# Designing a minibinder against MSS4

The target is the guanine nucleotide exchange factor MSS4 from Homalodisca liturata.

Target sequence: MSGNNDLNSTVDVQSLIEEGKNKQTVFCIQCPSKILCKGVGHYKEIEFSLPNAGPKKIGSEGGVDKEVLKDYWQVDNIYDFENIGYSNTVDGHKYLICADCEVGPLGWQNLETKASYLAVARVKYGD

Starting binder sequence: QELKEMKKFFKKFLEEQIKILGPYFGHKKNMYRHFFNNADDDEELYDVYYNFKKMVIKIKKKLQ

Folding the sequences together gives this model.
């Protein structure tokens, strides 16, 4: 017996949170790069539209190729990442990417506040 | 012109320190290169240089 929830690949966000922060080490979804140590990111629920992740360029398949995500690890100082990169500025923000393999977008950065938001669903966890 | 000279100096310093201390930077060596390459003005470049130098000092203290 299989449930439809398995087909959605939805991560239970609460299982990843401890005292409002990432319970586990965060890695790039594609390569072994460590992005955040335990307890560095603060969970934030904020809706933001991100282009779909992967090797495809943003908008390359026509129409809207974006996904609204609401669960993020907030990091106020970009140097608190163990590793991260960013894209060109787009409408007051940058997109986050893996600095090692350039996969992304993994999240976004608000250029007014300098806060970075790493999408909970676009990274891997370990320990 | 001043930005160009500062970038040249920082690039040399960055690559020298990564060559010597590379294993101790772990994954951050690509992050610092990325930030250096994408700094658009003096303020961003100085910020990257300052944080990179802090990391170099931290690594060297660990090795003593």

All structures here are modelled, and all effects on binding are predicted from those models rather than measured.

## The middle of the binder's first helix

Problem: How do K28R, H34Y and F35Y together affect the starting design, which serves as the first parent?

Solution: The design ranks far worse and is dropped. In the parent, Lys28 hydrogen-bonds to the backbone of target Tyr79 and Phe81, His34 bonds to the backbone of target Tyr86, and Phe35 rests against target Ile78, Tyr79, Ile84 and Tyr86. The mutant cannot be placed reliably on the target. Its larger side chains may crowd the interface, but none can be blamed individually.

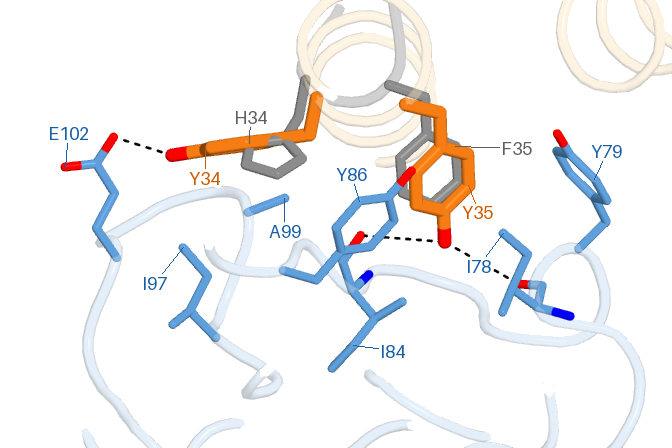
F35Y and H34Y, with old side chains in gray, new ones in orange, and target residues including Ile78, Tyr79, Ile84 and Tyr86 in blue. These views use one predicted model apiece and draw its polar contacts as dashes; the text follows the consensus of the predictions, so the two can differ.

Problem: What does N30T do on the same helix?

Solution: It is predicted to be tolerated, with no clear gain, so the parent stays. Binder Asn30 hydrogen-bonds to target Asp100, whereas threonine leans on target Ala99. Binder His34 also picks up contacts with target Tyr86 and Ile97, so added packing may offset the lost bond.

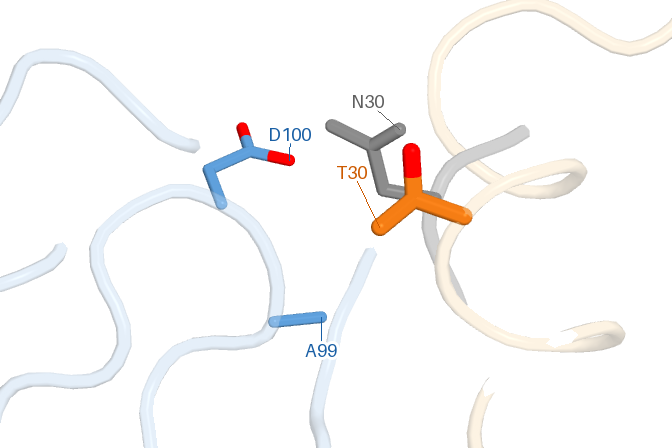
N30T beside target Ala99 and Asp100.

Problem: What happens when K28L puts a hydrophobic side chain in place of lysine?

Solution: The mutation is predicted to weaken binding, and Lys28 stays. Leucine has no amino group to donate hydrogen bonds to the backbone of target Tyr79 and Phe81. That loss is a plausible cause, although the mutant's placement is too uncertain to reveal its contacts.

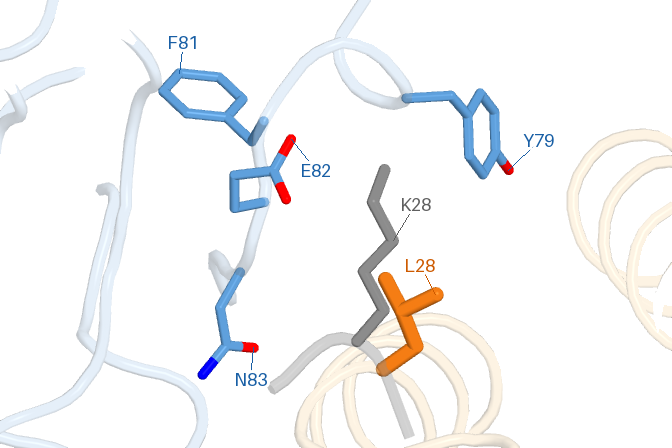
K28L with target Tyr79, Phe81, Glu82 and Asn83.

Problem: How does the binder fare with F35K?

Solution: By the model, it is less likely to bind, so Phe35 is retained. The ring normally covers a hydrophobic patch formed by target Ile78, Tyr79, Ile84 and Tyr86. No dependable arrangement emerges with lysine, probably because it replaces a broad nonpolar surface with a charge that is costly to bury.

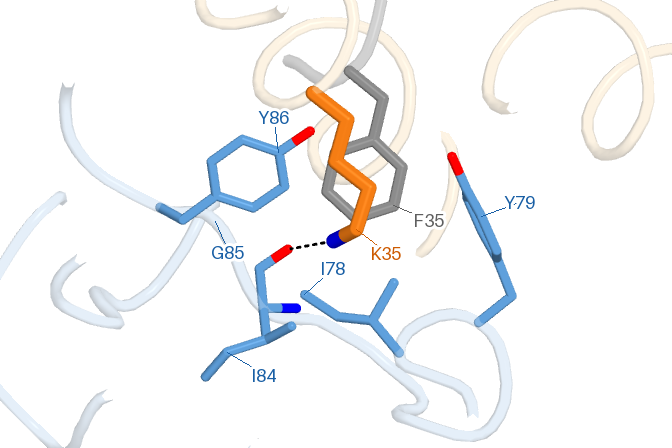
F35K with target Ile78, Tyr79, Ile84, Gly85 and Tyr86.

## The second helix and the end of the first

Problem: What is the effect of E44Q in the binder's second helix?

Solution: It is predicted to be advantageous, and this design becomes the parent. Glu44 has no lasting contact with the target, while Gln44 hydrogen-bonds to target Thr89 and Lys94. An amide can both donate and accept hydrogen bonds, which may suit this polar site. Binder His34 and Phe35 also gain packing, the former on target Tyr86 and Ile97 and the latter on target Gly85.

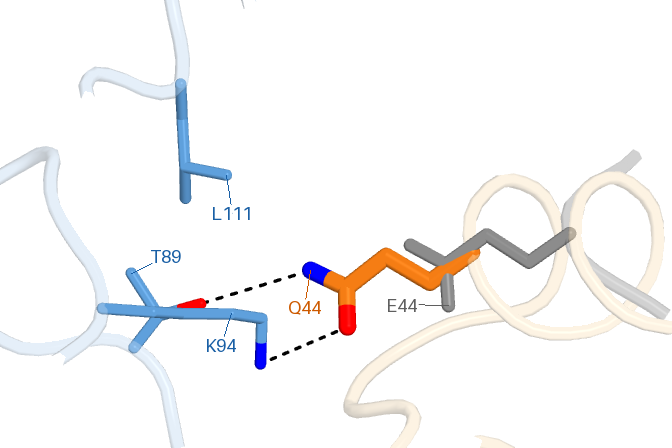
E44Q with target Thr89, Lys94 and Leu111.

Problem: Farther along that helix, what follows from Y50D?

Solution: The design ranks worse and is set aside. Neither residue at binder position 50 touches the target consistently, yet binder His34 loses its hold on target Tyr86, and binder Gln44 loses its bond to target Thr89. The effect seems indirect, perhaps because aspartate supports a helix poorly.

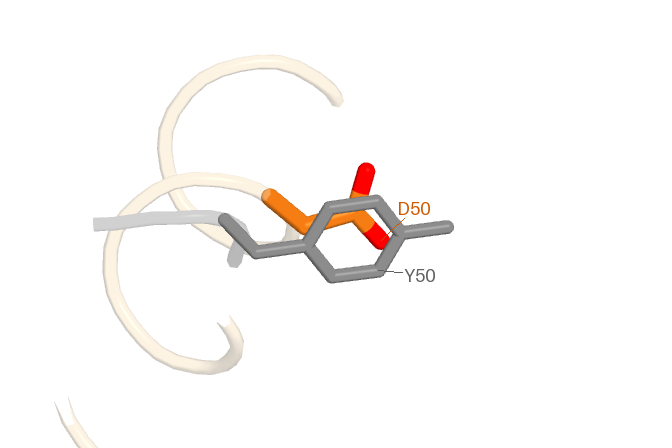
Y50D, with no target residue close enough to draw.

Problem: How does N38H, at the end of the first helix, compare with the parent?

Solution: It is predicted to strengthen binding and is carried forward with E44Q. Like asparagine, His38 lies against target Tyr86 and bonds through its own backbone to target Lys94. It adds packing on target Ser87 and a hydrogen bond to target Asn88. The imidazole ring appears to suit this spot by offering both a flat surface and polar nitrogens.

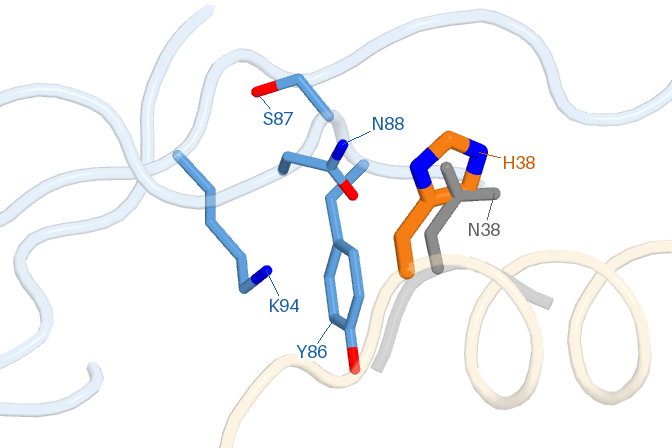
N38H with target Tyr86, Ser87, Asn88 and Lys94.

Problem: What does M55Y change in the second helix?

Solution: The design ranks about the same, and the parent keeps Met55. Neither methionine nor tyrosine engages the target steadily here, so the ring presumably has little to contribute to the interface.

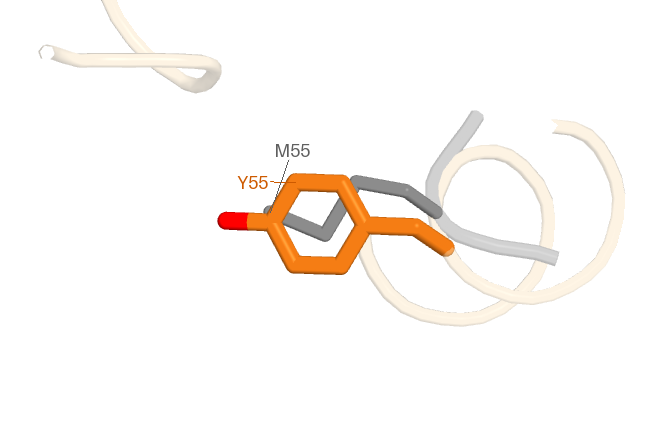
M55Y, with no target residue within drawing range.

Problem: In the same helix, how does V48W affect the complex?

Solution: It is predicted to destabilize the complex severely and is discarded. Binder Val48 only grazes target Tyr79 and Tyr86, and with tryptophan the model finds no convincing way to seat the binder. A light contact need not mean spare room: the bulky indole may push the surfaces apart.

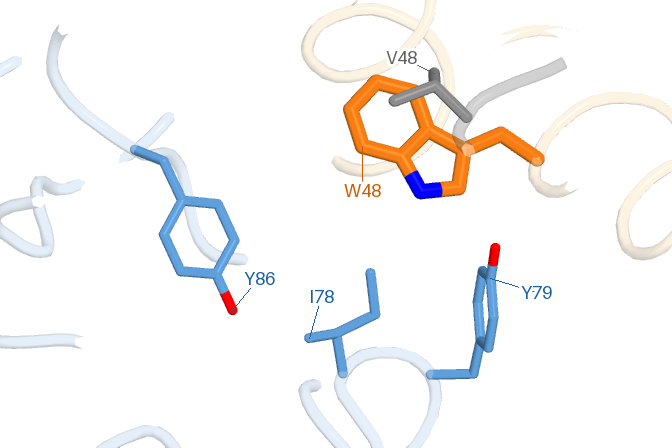
V48W with target Ile78, Tyr79 and Tyr86.

## Polar contacts around the hydrophobic patch

Problem: What comes of combining N30H in the first helix, D40N in the connecting loop and D47N in the second helix?

Solution: The combination is predicted to be highly damaging, so the parent stands. Binder Asp40 has a salt bridge to target Lys94 and hydrogen bonds to target Thr89, none of which Asn40 keeps. Position 47 loses its bond to target Tyr79, and His30 touches target Ala99 and Asp100 without Asn30's bond to the latter. Removing the carboxylates probably matters, but their shares cannot be separated from that of N30H.

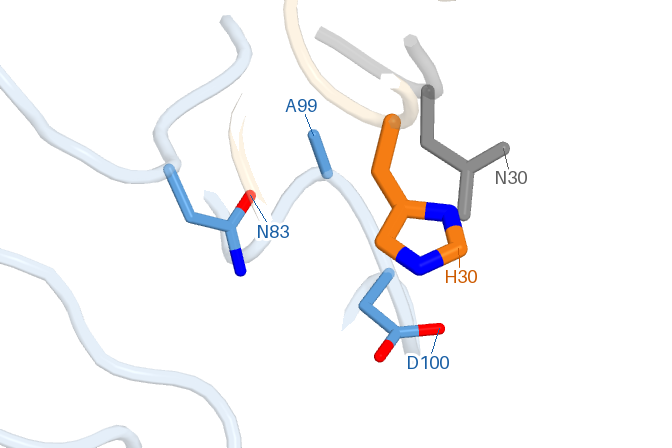
N30H with target Asn83, Ala99 and Asp100.

Problem: How does a design with L3F and H27N in the first helix and I57K in the second rank?

Solution: It ranks roughly level with the parent, which is kept. Binder positions 3 and 57 have no persistent target contact before or after. His27 rests on target Lys34 and Asn83, while Asn27 merely brushes target Glu82 and Asn83. Binder Lys28 also loses its bond to the backbone of target Phe81. These losses seem affordable, at least in this combination.

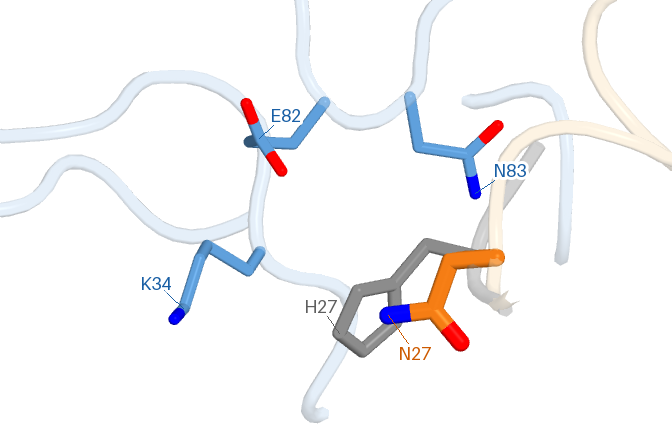
H27N with target Lys34, Glu82 and Asn83.

Problem: What happens when H38E places an acid at the end of the first helix?

Solution: The model makes this design far less likely to bind, and His38 stays. Glu38 still meets target Tyr86, but the packing on target Ser87 and the bonds to target Asn88 and Lys94 disappear. The nearby lysine yields no salt bridge to it. Together with N38H, this suggests that the site favors a polar ring over an amide or a flexible acid.

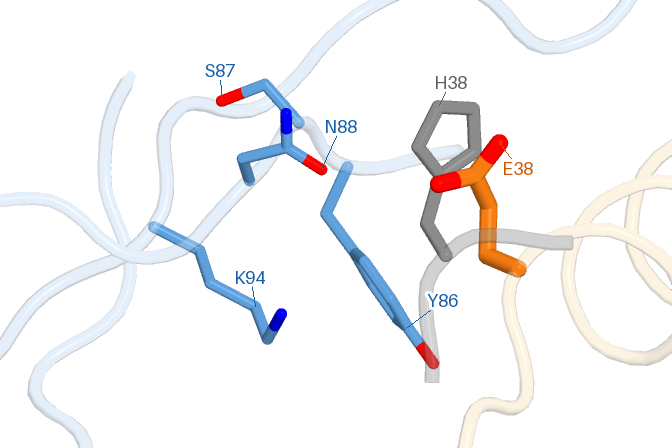
H38E with target Tyr86, Ser87, Asn88 and Lys94.

## Along the target strand at Tyr86

Problem: What is the joint effect of E2S near the binder's N-terminus, H34S in the first helix and D42F in the second?

Solution: The design ranks better, and all three mutations pass into the new parent. Ser34 keeps the hydrogen bond to the backbone of target Tyr86 while giving up histidine's packing on target Gly85, Tyr86, Ile97 and Ala99. Binder His38 gains a bond to that same backbone, and binder Asp40 gains one to target Asn88. A smaller residue may let the helix settle against the strand. Positions 2 and 42 form no stable target contacts, but their contribution cannot be excluded.

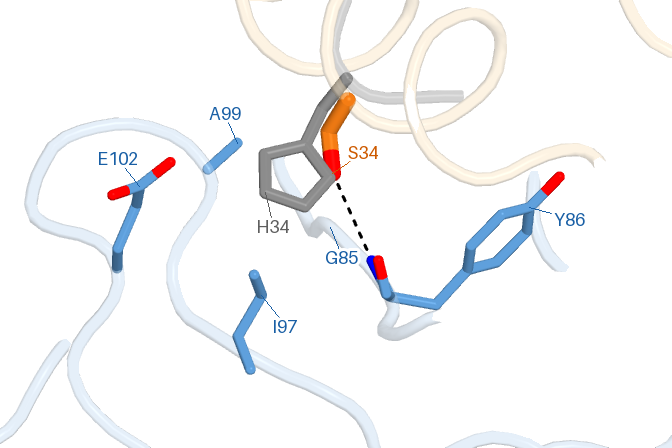
H34S with target Gly85, Tyr86, Ile97, Ala99 and Glu102.

Problem: At that same position, what does S34P do?

Solution: It is predicted to weaken binding greatly, so serine remains. Pro34 touches target Gly85 but cannot donate the hydrogen bond that both histidine and serine make with the backbone of target Tyr86. Binder His38 loses its bond to that backbone too. Proline may also distort the helix carrying these residues.

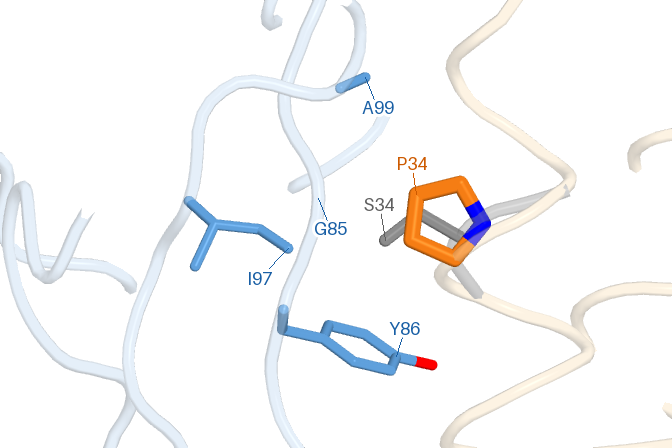
S34P with target Gly85, Tyr86, Ile97 and Ala99.

## Around target Tyr79 and Glu82

Problem: How does G26E in the first helix affect the complex?

Solution: It is predicted to stabilize the complex and joins the parent. Neither residue has a regular partner on the target, though binder Lys28 shifts a hydrogen bond from the backbone of target Tyr79 to that of Glu82. The contacts do not clearly explain the gain; glutamate may simply support the helix better than glycine.

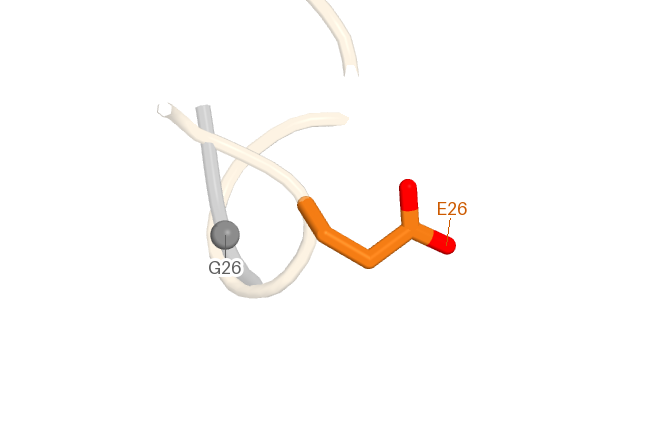
G26E, with no target residue near enough to show.

Problem: What results from making K28A, Y32W and F35L together?

Solution: The design ranks worse and is not kept. Ala28 lacks lysine's bonds to the backbone of target Phe81 and Glu82. Trp32 lies on target Tyr79, as tyrosine does. Leu35 still reaches target Tyr79 and Tyr86, but no longer Ile78, Ile84 or Gly85. The losses at binder positions 28 and 35 are plausible causes, though this design isolates neither.

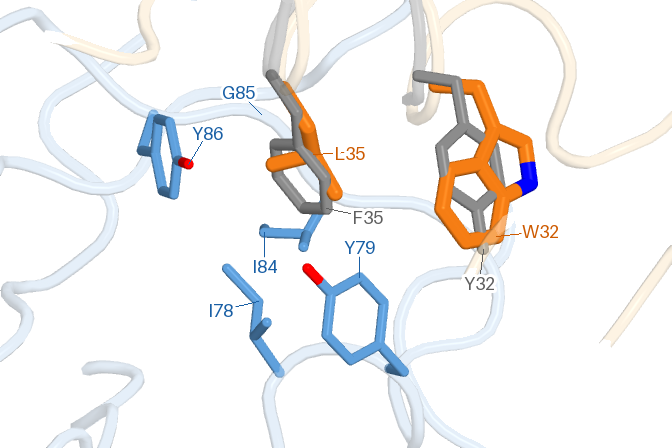
F35L and Y32W with target Ile78, Tyr79, Ile84, Gly85 and Tyr86.

Problem: How does K28N, which keeps the position polar, compare with the parent?

Solution: It is predicted to be damaging, and lysine is retained. Asn28 only skims target Glu82 and Asn83, without the bonds to the target backbone. Binder Glu43 also loses its salt bridge to target Lys114. Since leucine ranks worse here as well, the position seems to need lysine's combination of reach and a charged, hydrogen-donating tip.

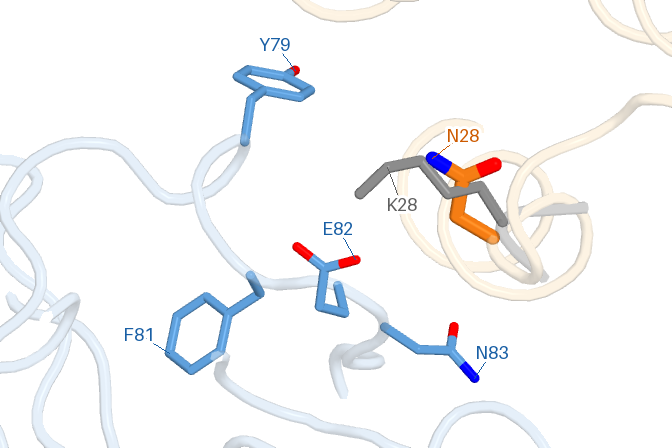
K28N with target Tyr79, Phe81, Glu82 and Asn83.

Problem: What do H27R and F35W in the first helix do alongside N51E in the second?

Solution: This design ranks far worse, leaving the parent in place. Where His27 lightly touches target Glu82 and Asn83, Arg27 brings a positive charge close to target Lys34. Trp35 keeps most of phenylalanine's packing and bonds to the backbone of target Ile84. Glu51 rests on target Tyr79 as asparagine does, but binder Asp47 loses its bond to that tyrosine. Repulsion, extra bulk and the lost bond could each contribute.

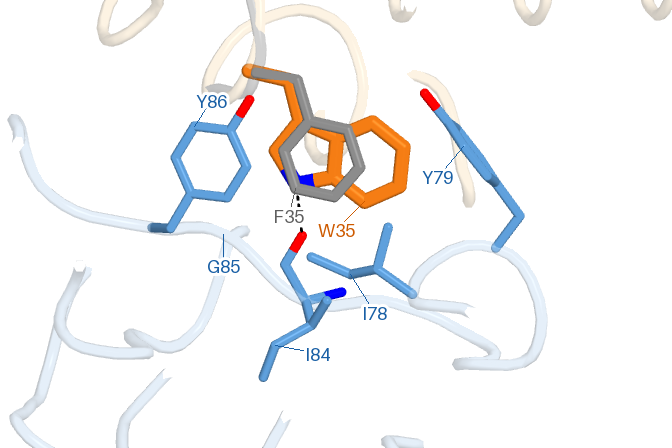
F35W with target Ile78, Tyr79, Ile84, Gly85 and Tyr86.

## The loop between the binder's helices

Problem: What is the effect of removing a methyl group with A39G?

Solution: The mutation is predicted to weaken binding sharply, and Ala39 stays. Alanine has only glancing contact with target Tyr86 and Lys94, and glycine only with Tyr86. However, binder Lys28, His38 and Asp40 lose bonds to the backbone of target Glu82, Tyr86 and Thr89, respectively. Glycine's flexibility may loosen a turn that positions these residues.

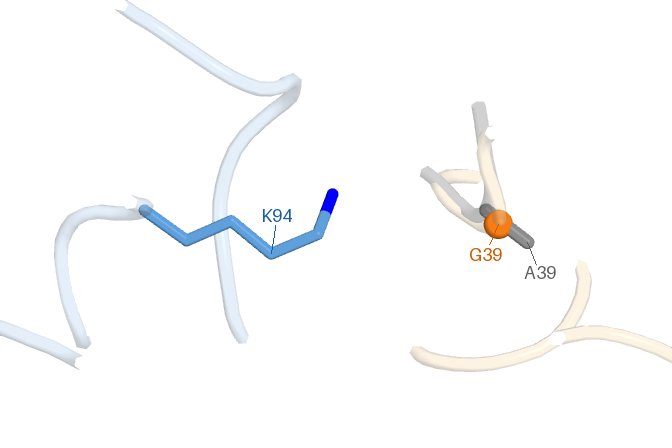
A39G beside target Lys94.

## The interface as a whole

The best design carries E2S, G26E, H34S, N38H, D42F and E44Q. It ranks far better than the starting binder, and its interface is modelled with confidence.

Its sequence: QSLKEMKKFFKKFLEEQIKILGPYFEHKKNMYRSFFNHADDFEQLYDVYYNFKKMVIKIKKKLQ

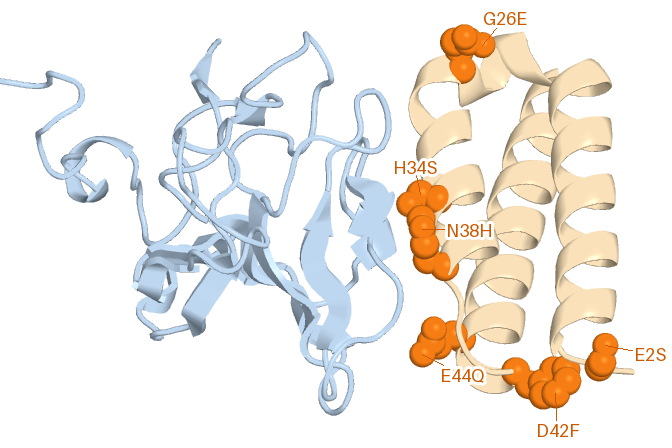
The whole complex, with the target in pale blue, the binder in pale orange and side chains that differ from the start as orange spheres.

The predictions favor a binder that covers the target's hydrophobic patch of Ile78, Tyr79, Ile84 and Tyr86 with phenylalanine at position 35, flanked by binder Met31, Tyr32 and Asn51. Around this center, they favor hydrogen bonds to the target backbone: a long lysine at 28, a donor such as serine at 34, and histidine at 38, whose ring also lies along target Tyr86 to Asn88.

Polar residues complete the favored interface. Binder Asp40 and Gln44 engage target Thr89 and Lys94, binder Asp47 bonds to target Tyr79, and binder Glu43 pairs with target Lys114. Glu26, Ala39 and Tyr50 appear to help indirectly, perhaps by holding the binder's shape, while positions 27, 30 and 55 allow some variation.

The predictions argue against lysine at binder position 35, shorter uncharged residues at 28, proline at 34, glutamate at 38, glycine at 39, tryptophan at 48 and aspartate at 50. Other replacements for Phe35, removal of the charges at 40 and 47, and a positive charge beside target Lys34 also look unfavorable, though that evidence comes only from combined mutations.